A binder for this site had to solve two chemical problems at once. The target, an HTH LytTR-type domain-containing protein from Christensenella hongkongensis, presented strands bearing aromatic and aliphatic side chains, interspersed with and bordered by charged ones, many of them acidic. Covering the greasy parts meant displacing water, while any charge covered along the way would need a new partner. Every structure and every verdict on binding here came from computation, not from experiment.

The target sequence was: MRLKLEQDTTLDDIHILIQYAEKSEVLKRLVRAVKSCEEKMEAFDRERKLMLNVTDIYYFESVDKKTFACCREKVYYVADRLYQLKNNLAGYGFVQINKACLLNINVLSSMRSMLNSKMEATLANGERVNVSRRYIHEIKEALKGGYPNGSGVVQKLF

The starting binder, a minibinder of 84 residues, was: MSLEEKLEKSKKELKEKLESAIESFKKGKESKGFAIKYLAYESDQAAFELENELKRFPKKKKEFEKFLKKIQKKLKEELKKLEQ

Predicted structure:
Amino acid sequence: MRLKLEQDTTLDDIHILIQYAEKSEVLKRLVRAVKSCEEKMEAFDRERKLMLNVTDIYYFESVDKKTFACCREKVYYVADRLYQLKNNLAGYGFVQINKACLLNINVLSSMRSMLNSKMEATLANGERVNVSRRYIHEIKEALKGGYPNGSGVVQKLF
Amino acid sequence: MSLEEKLEKSKKELKEKLESAIESFKKGKESKGFAIKYLAYESDQAAFELENELKRFPKKKKEFEKFLKKIQKKLKEELKKLEQ
Repeated sequence: MRLKLEQDTTLDDIHILIQYAEKSEVLKRLVRAVKSCEEKMEAFDRERKLMLNVTDIYYFESVDKKTFACCREKVYYVADRLYQLKNNLAGYGFVQINKACLLNINVLSSMRSMLNSKMEATLANGERVNVSRRYIHEIKEALKGGYPNGSGVVQKLF
Repeated sequence: MSLEEKLEKSKKELKEKLESAIESFKKGKESKGFAIKYLAYESDQAAFELENELKRFPKKKKEFEKFLKKIQKKLKEELKKLEQ
């Protein structure tokens, strides 16, 4: 893969041209990565509004009818409900893993089986989250074709 | 409501959230990572809500900040014990 950066001060935004011979899984991952870099969402720290990069969000958690964007070390309140986020962020690798949690599979390091057909996901920051039995099919479908991690599992962006 | 009453109410509520986080972790309903970050979030919210009143009383402010650190530390310790 060859990358060329070319400055043009007459442009008002980044222009990206991707040339390819045939469609591939690598091409799909590249296009999604480019689109994900532009995706931001509104969140709140105390009462102050800020914009989060969607790629920095490890998961969303619902607690007491409130939804939180959970980043590497901190959580932020978001006004959206979990079901809205599931619909709006499906193309960015967010998959529901239990009633209260929507996981970004792009930060998934590994998964292991647990008792009663449950699974445990380990994230890039070392956090562990439970995948409920009813949601295992959904995350396995999202990971179809594998995903890369430190444990040899290949991550799928789409 | 007096500042002293607000402080006691806030401490009581945060202690309840601490106990709830421990119970939810035991039941597998909450991860350790989320529980820790969420109590930190709630602690920060409590400090923010009382900020203007506490700045006039440095001793009470320092004691409340100590309390906030103490409950967050206690949560980390209790969850570590439960992991083995």

In the starting model, the binder laid its second helix across the target's strands, presenting Phe34, Lys37, Tyr38 and Tyr41, with Asp44 and Phe48 farther along and Gly28 in the preceding loop. Each design made one edit to the incumbent, the best binder so far, and was compared with it.

The first design put leucine in place of Phe25, a residue of the binder's first helix that had no lasting contact with the target. Predicted binding was reduced. The leucine made no such contact either, so the interface offered no direct explanation. One possibility was that the larger ring helped support the binder's own fold near the loop that followed it.

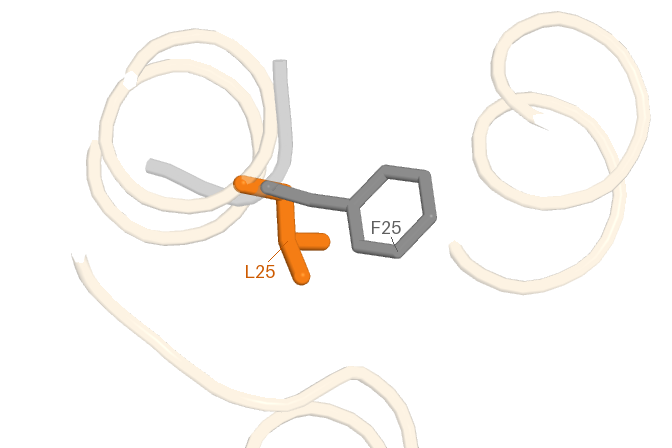
Leucine in place of Phe25, with no target residue near enough to draw; in the close-ups, the old side chain is gray, the new one orange and the target's residues blue. Each close-up shows one of several predicted models, with close polar atoms joined by dashes; the description keeps to bonds found in a majority of the models.

Next came alanine in place of Gly28, the binder loop residue whose backbone formed a hydrogen bond with the target's Asn130. The edit was predicted to destabilize the complex severely, and the model could no longer place the binder with confidence. Glycine can adopt backbone angles that are costly for other residues, and it fits where even a methyl group would clash. Either property could have been what allowed this loop to meet Asn130.

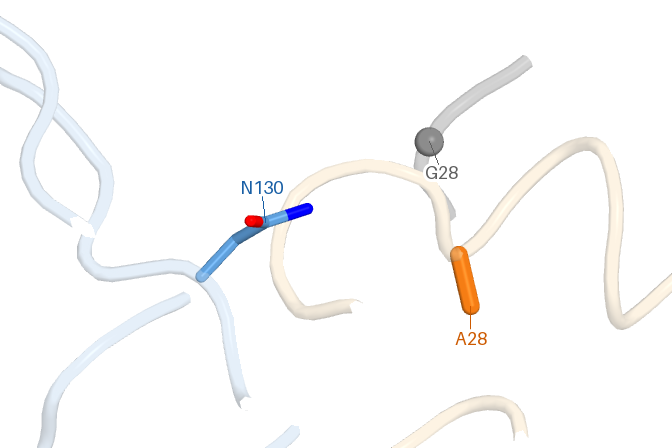
Alanine in place of Gly28, overlaid on the incumbent's pose, with the target's Asn130.

Alanine was then tried in place of Phe57, which sat in a binder loop beyond the second helix and did not engage the target. Predicted affinity increased, and this design became the incumbent. Ala57 also stayed clear of the target, leaving the gain unexplained by contacts. Removing a bulky ring may have let the binder's helices settle more favorably.

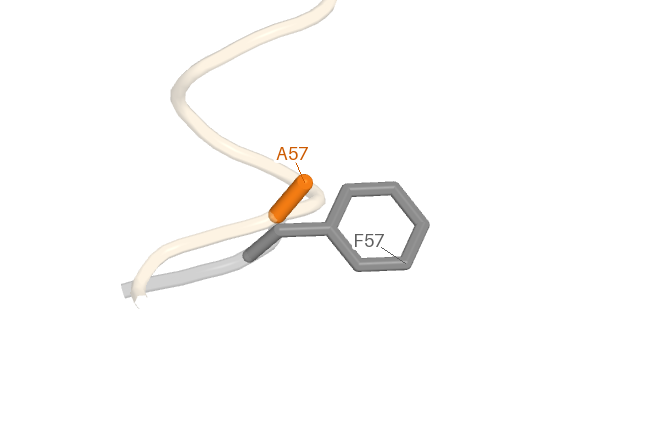
Alanine in place of Phe57, with no target residue close enough to be shown.

With Ala57 retained, the following design placed lysine in place of Glu30, a binder loop residue that only grazed the target's Glu61 and Val63. This was predicted to boost binding, and the edit was carried forward. Lys30 lay against Glu61, formed a salt bridge with it and donated a hydrogen bond to the backbone of the target's Ser62. The likely reason for the gain was that a carboxylate near another carboxylate had given way to a positive group, on a chain long enough to reach both partners.

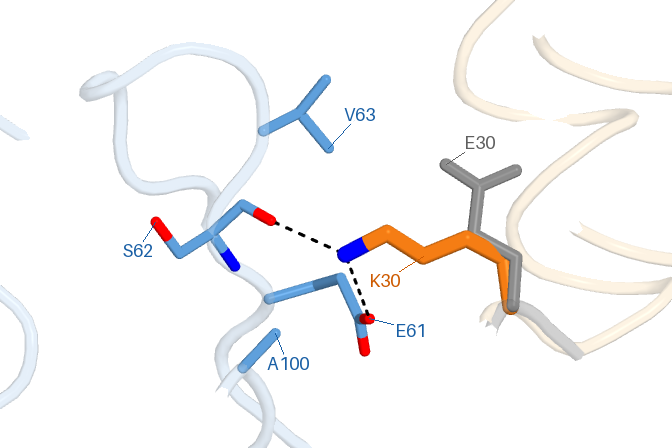
Lysine in place of Glu30, with the target's Glu61, Ser62, Val63 and Ala100.

Another design had glutamine in place of Lys37, on the binder's second helix. The lysine had rested against the target's Glu73, Lys74 and Val75, while making a hydrogen bond to the backbone of Cys71 and a salt bridge with Glu127. Predicted binding was sharply reduced, and no reliable bound arrangement emerged. Glutamine can donate hydrogen bonds, but it is shorter and neutral, so it probably could not replace the lysine's combination of reach and charge.

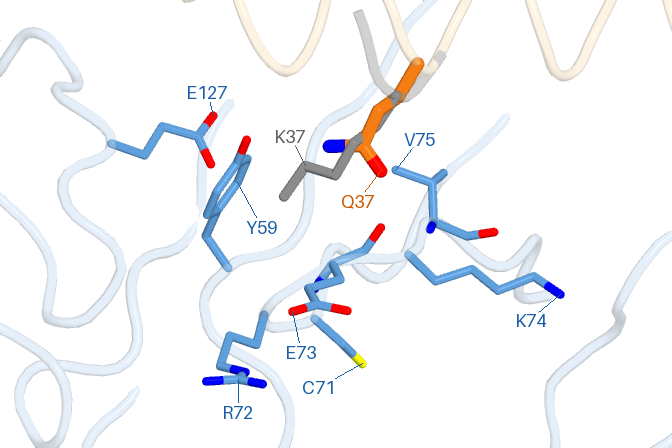
Glutamine in place of Lys37, with target residues including Cys71, Glu73, Lys74, Val75 and Glu127.

Tyrosine in place of Gly33 introduced a ring early in the binder's second helix, where the glycine had just brushed the target's Tyr59 and Glu127. The edit was predicted to be very harmful. Tyr33 pressed against Glu127, and the binder's Phe34 picked up a contact with the target's Phe68. Those additions plausibly reflected a helix nudged out of position by a side chain too large for the gap. More contact did not necessarily mean a better fit.

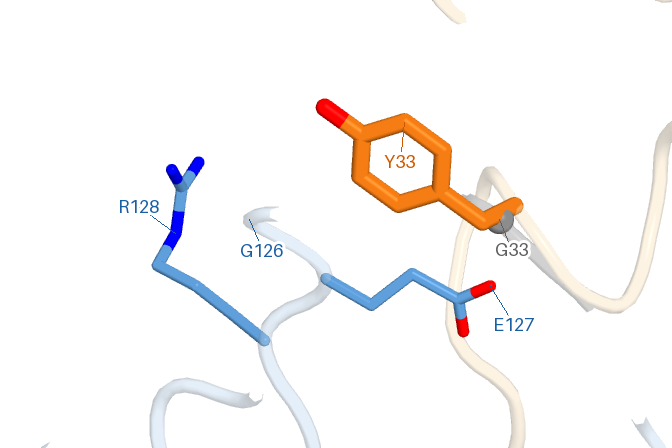
Tyrosine in place of Gly33, with the target's Gly126, Glu127 and Arg128.

The next edit was proline in place of Ala35, a position in the same helix with no persistent target contact. Predicted affinity decreased steeply. Pro35 did not engage the target, although elsewhere the binder's Lys17 and Tyr38 reached the target's Asp64, and its Ser31 made a hydrogen bond to the backbone of the target's Arg128. Proline lacks the amide hydrogen used in helical hydrogen bonding and restricts the backbone, so it may have distorted the helix immediately beside Phe34, at a cost the new polar contacts could not repay.

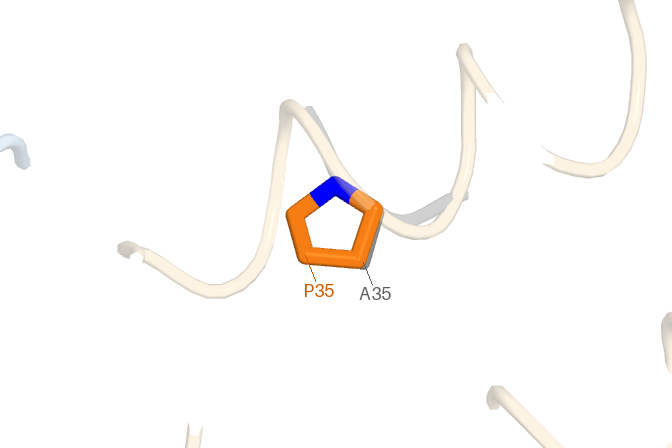
Proline in place of Ala35, with no target residue near enough to appear.

Serine was then put in place of the binder's Tyr41, whose ring had lain across the target's Phe68 and Val75. This was predicted to diminish binding greatly. Ser41 kept only a glancing contact with Val75. The binder's Phe34 gained a contact with Phe68, while its Asp44 lost both a salt bridge with the target's Arg46 and an unfavorable closeness to the target's Asp45. A small polar side chain probably left the hydrophobic patch poorly covered and this stretch of helix less firmly seated.

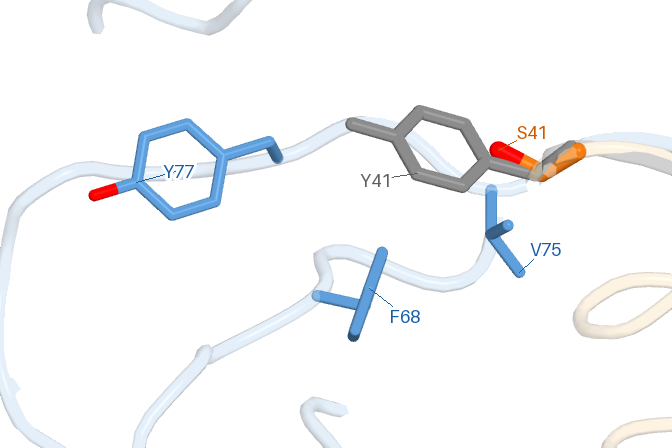
Serine in place of Tyr41, with the target's Phe68, Val75 and Tyr77.

One position along, leucine went in place of Glu42, which had no regular contact with the target. The edit was predicted to stabilize the complex, and it joined Ala57 and Lys30 in a new incumbent. Leu42 itself stayed off the target, but the binder's Lys17 formed a salt bridge with the target's Asp64, Tyr38 made a hydrogen bond to the same aspartate, and the binder's Glu51 paired with the target's Arg46. Leucine favors helices and may have steadied this one, and removing a negative charge may also have suited the acidic surface. Both explanations were indirect, and the Asp64 contacts could not be the whole story, since the proline design had made them too.

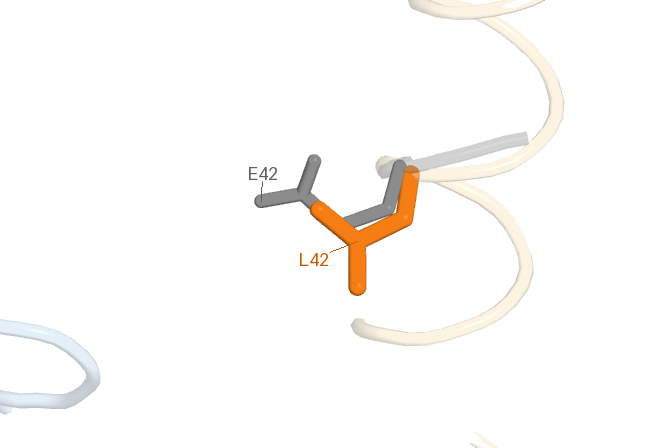
Leucine in place of Glu42, with no target residue within drawing range.

A charge reversal followed, with lysine in place of Glu78 on the binder's third helix, where the glutamate had not engaged the target. Predicted binding was essentially unchanged, and the incumbent kept its glutamate. Lys78 found no partner on the target either. Set beside the result at position 30, this suggested that positive charge paid off when it was placed next to a suitable acid, and not simply for being on the binder.

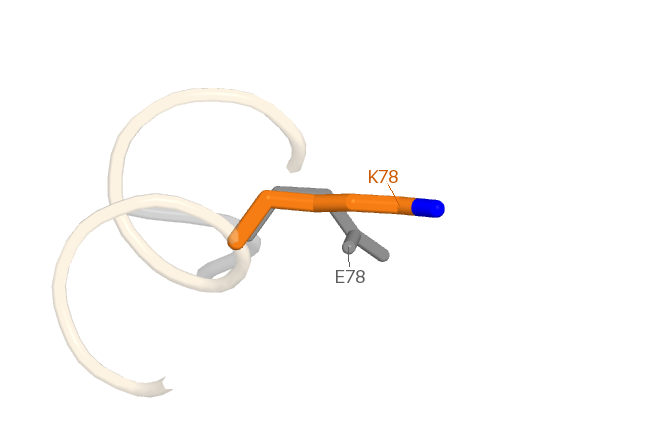
Lysine in place of Glu78, with no target residue close enough to draw.

Asparagine was tried in place of the binder's Lys37, again removing the side chain that linked the target's Cys71 backbone and Glu127 while lying along Glu73, Lys74 and Val75. Predicted affinity decreased markedly. Asn37 only skimmed those last residues and made neither polar link. The binder's Ser31 and the backbone of its Phe34 formed hydrogen bonds with Glu127 instead, and the Glu51 salt bridge to the target's Arg46 disappeared. As with glutamine, a shorter, neutral amide seemed unable to do the lysine's job, even when neighbors supplied other partners for the acid.

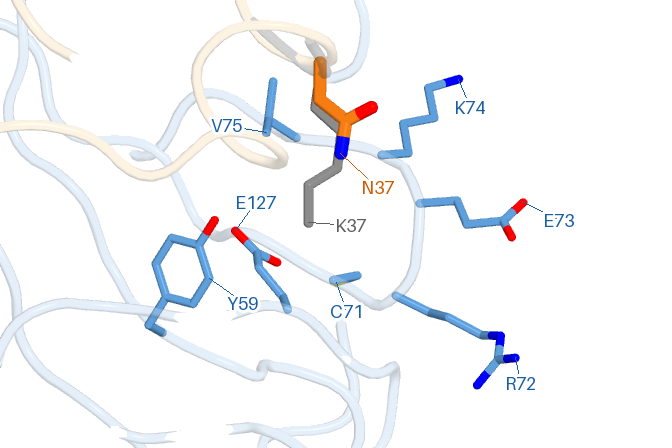
Asparagine in place of Lys37, with target residues including Cys71, Glu73, Lys74, Val75 and Glu127.

Arginine in place of Lys17 kept the charge at a position on the binder's first helix that had formed a salt bridge with the target's Asp64. The edit was predicted to be harmful. Arg17 still made that salt bridge, so the contacts did not account for the loss. Its broad, flat guanidinium group may have fitted the surroundings less well than lysine's compact amine.

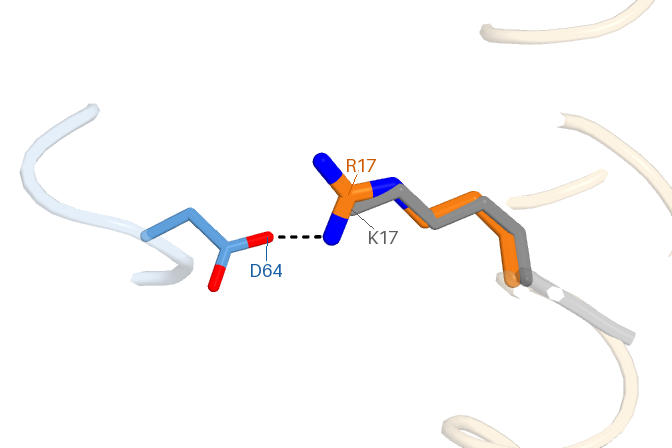
Arginine in place of Lys17, with the target's Asp64.

The next design carried isoleucine in place of the binder's Phe34. That ring had nestled among the target's Tyr59, Glu61, Val63, Cys70 and Val75, and in the incumbent its backbone also made a hydrogen bond to Tyr59. The change was predicted to destabilize the complex badly, leaving the binder's placement too uncertain to describe. Isoleucine is hydrophobic too, but it is smaller and branches next to the backbone. The pocket apparently called for the shape of a flat ring as well as a nonpolar surface.

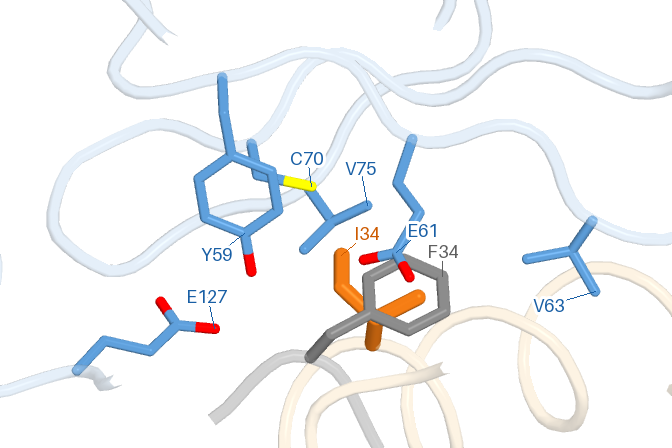
Isoleucine in place of Phe34, with the target's Tyr59, Glu61, Val63, Cys70, Val75 and Glu127.

Serine in place of Tyr41 came up again, now in a binder containing Leu42, where the tyrosine still covered the target's Phe68 and Val75. Predicted binding was heavily reduced. Ser41 once more scarcely reached Val75. The binder's Gln45 came to rest against the target's Arg46, but Lys30 lost its contact with the target's Val63, Tyr38 lost its hydrogen bond to Asp64, and Asp44 drew away from the target's Asp45. The side effects differed between the two backgrounds, which pointed to the missing ring as the common cause.

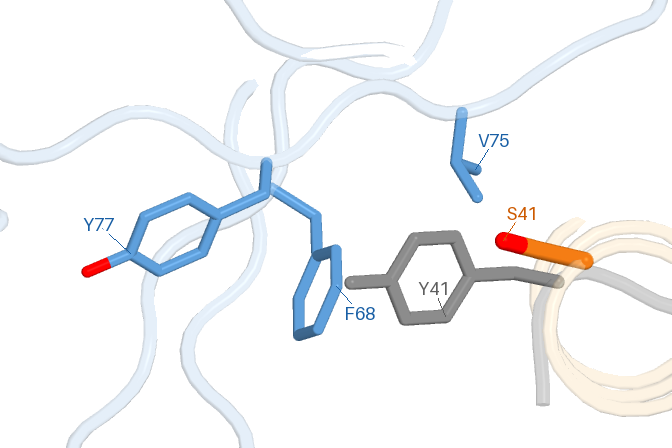
Serine in place of Tyr41 in the Leu42 background, with the target's Phe68, Val75 and Tyr77.

Tyrosine in place of Lys37 offered a large aromatic group where the binder's lysine had run along the target's Glu73, Lys74 and Val75 and bonded with Cys71 and Glu127. This was predicted to diminish binding drastically, and the model did not settle on a trustworthy complex. Bulk and a hydroxyl evidently served no better than an amide. All three replacements lacked a positive charge at the end of a long, flexible chain, although they did not separate the importance of charge from that of shape.

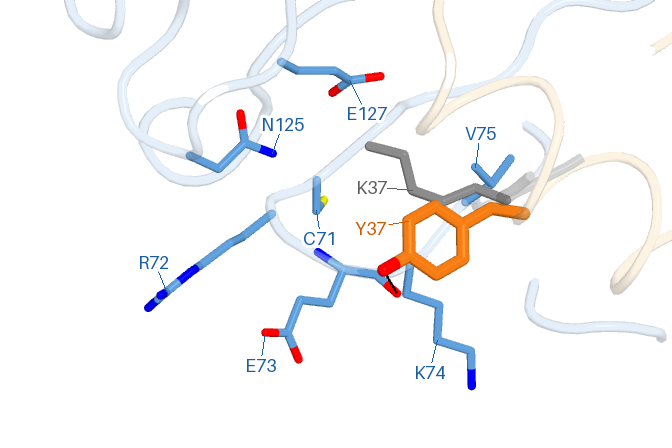
Tyrosine in place of Lys37, with target residues including Cys71, Glu73, Lys74, Val75, Asn125 and Glu127.

In the binder's loop, arginine was put in place of Lys29, which had made only marginal contact with the target's Glu61. The edit was predicted to be harmless but brought no clear gain, so it was not kept. Arg29 was just as marginal, and both residues probably spent most of their time in solvent. The salt bridge between the binder's Glu51 and the target's Arg46 vanished without evident cost, suggesting that it contributed little.

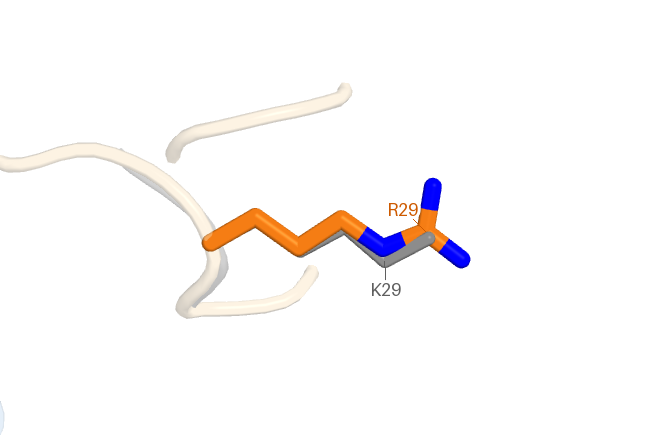
Arginine in place of Lys29, with no target residue near enough to be drawn.

Histidine then went in place of the binder's Tyr38, which had leaned on the target's Val63 and Phe68 and given a hydrogen bond to Asp64. Predicted affinity decreased. His38 preserved the contacts with Val63 and Phe68 but not the hydrogen bond. The binder's Phe34 gained a contact with Phe68, its Asp44 and Glu51 both lost their salt bridges to the target's Arg46, and Asp44 no longer lay near Asp45. The smaller, more polar ring seemed to do part of the tyrosine's work while lacking the reach of its hydroxyl.

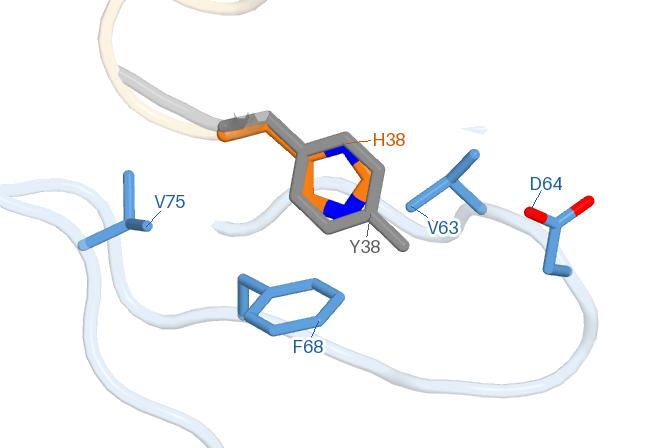
Histidine in place of Tyr38, with the target's Val63, Asp64, Phe68 and Val75.

Tyrosine in place of Phe34 added just a hydroxyl to the binder ring enclosed by the target's Tyr59, Glu61, Val63, Cys70 and Val75. The edit was predicted to be severely harmful, and no dependable binding geometry was found. A hydroxyl needs room and, once buried, a hydrogen-bonding partner, and this pocket may have lacked one or both. Together with the isoleucine result, this implied a close match to phenylalanine's size and shape.

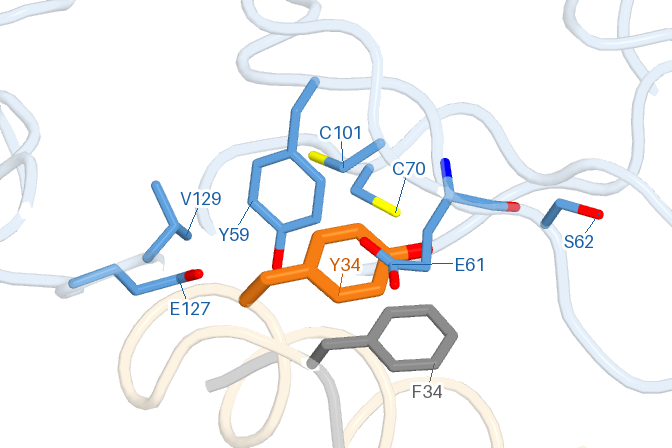
Tyrosine in place of Phe34, overlaid on the incumbent's pose, with target residues including Tyr59, Glu61, Ser62 and Cys70.

The best design overall therefore carried alanine in place of Phe57, lysine in place of Glu30 and leucine in place of Glu42. Its predicted binding was greatly improved over the start, and its interface was modelled with confidence.

Its sequence was: MSLEEKLEKSKKELKEKLESAIESFKKGKKSKGFAIKYLAYLSDQAAFELENELKRAPKKKKEFEKFLKKIQKKLKEELKKLEQ

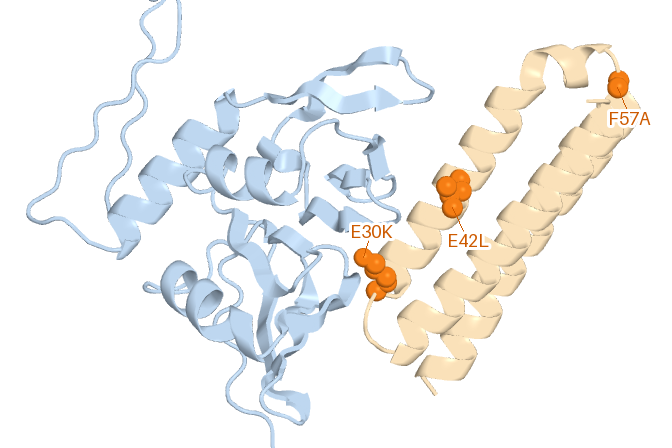
The whole final complex, with the target in pale blue, the binder in pale orange and the side chains that differ from the start as orange spheres.

For this target, the predictions favored an interface carried by the binder's second helix: phenylalanine at 34 in the pocket around the target's Tyr59, Val63, Cys70 and Val75, tyrosine at 38 covering Val63 and Phe68 while reaching Asp64, and tyrosine's large ring at 41 over Phe68 and Val75. Around that core they favored lysines facing the target's acids, with binder position 37 meeting Glu127 and the Cys71 backbone, 30 meeting Glu61, and 17 meeting Asp64. They also favored glycine at 28 and 33 and, away from the target, phenylalanine at 25, leucine at 42 and alanine at 57, while the edits at 29 and 78 made little difference. What they argued against was adding bulk at the close approaches, putting proline in the binding helix, shrinking or reshaping the aromatic anchors, and giving up the long, charged side chain at 37.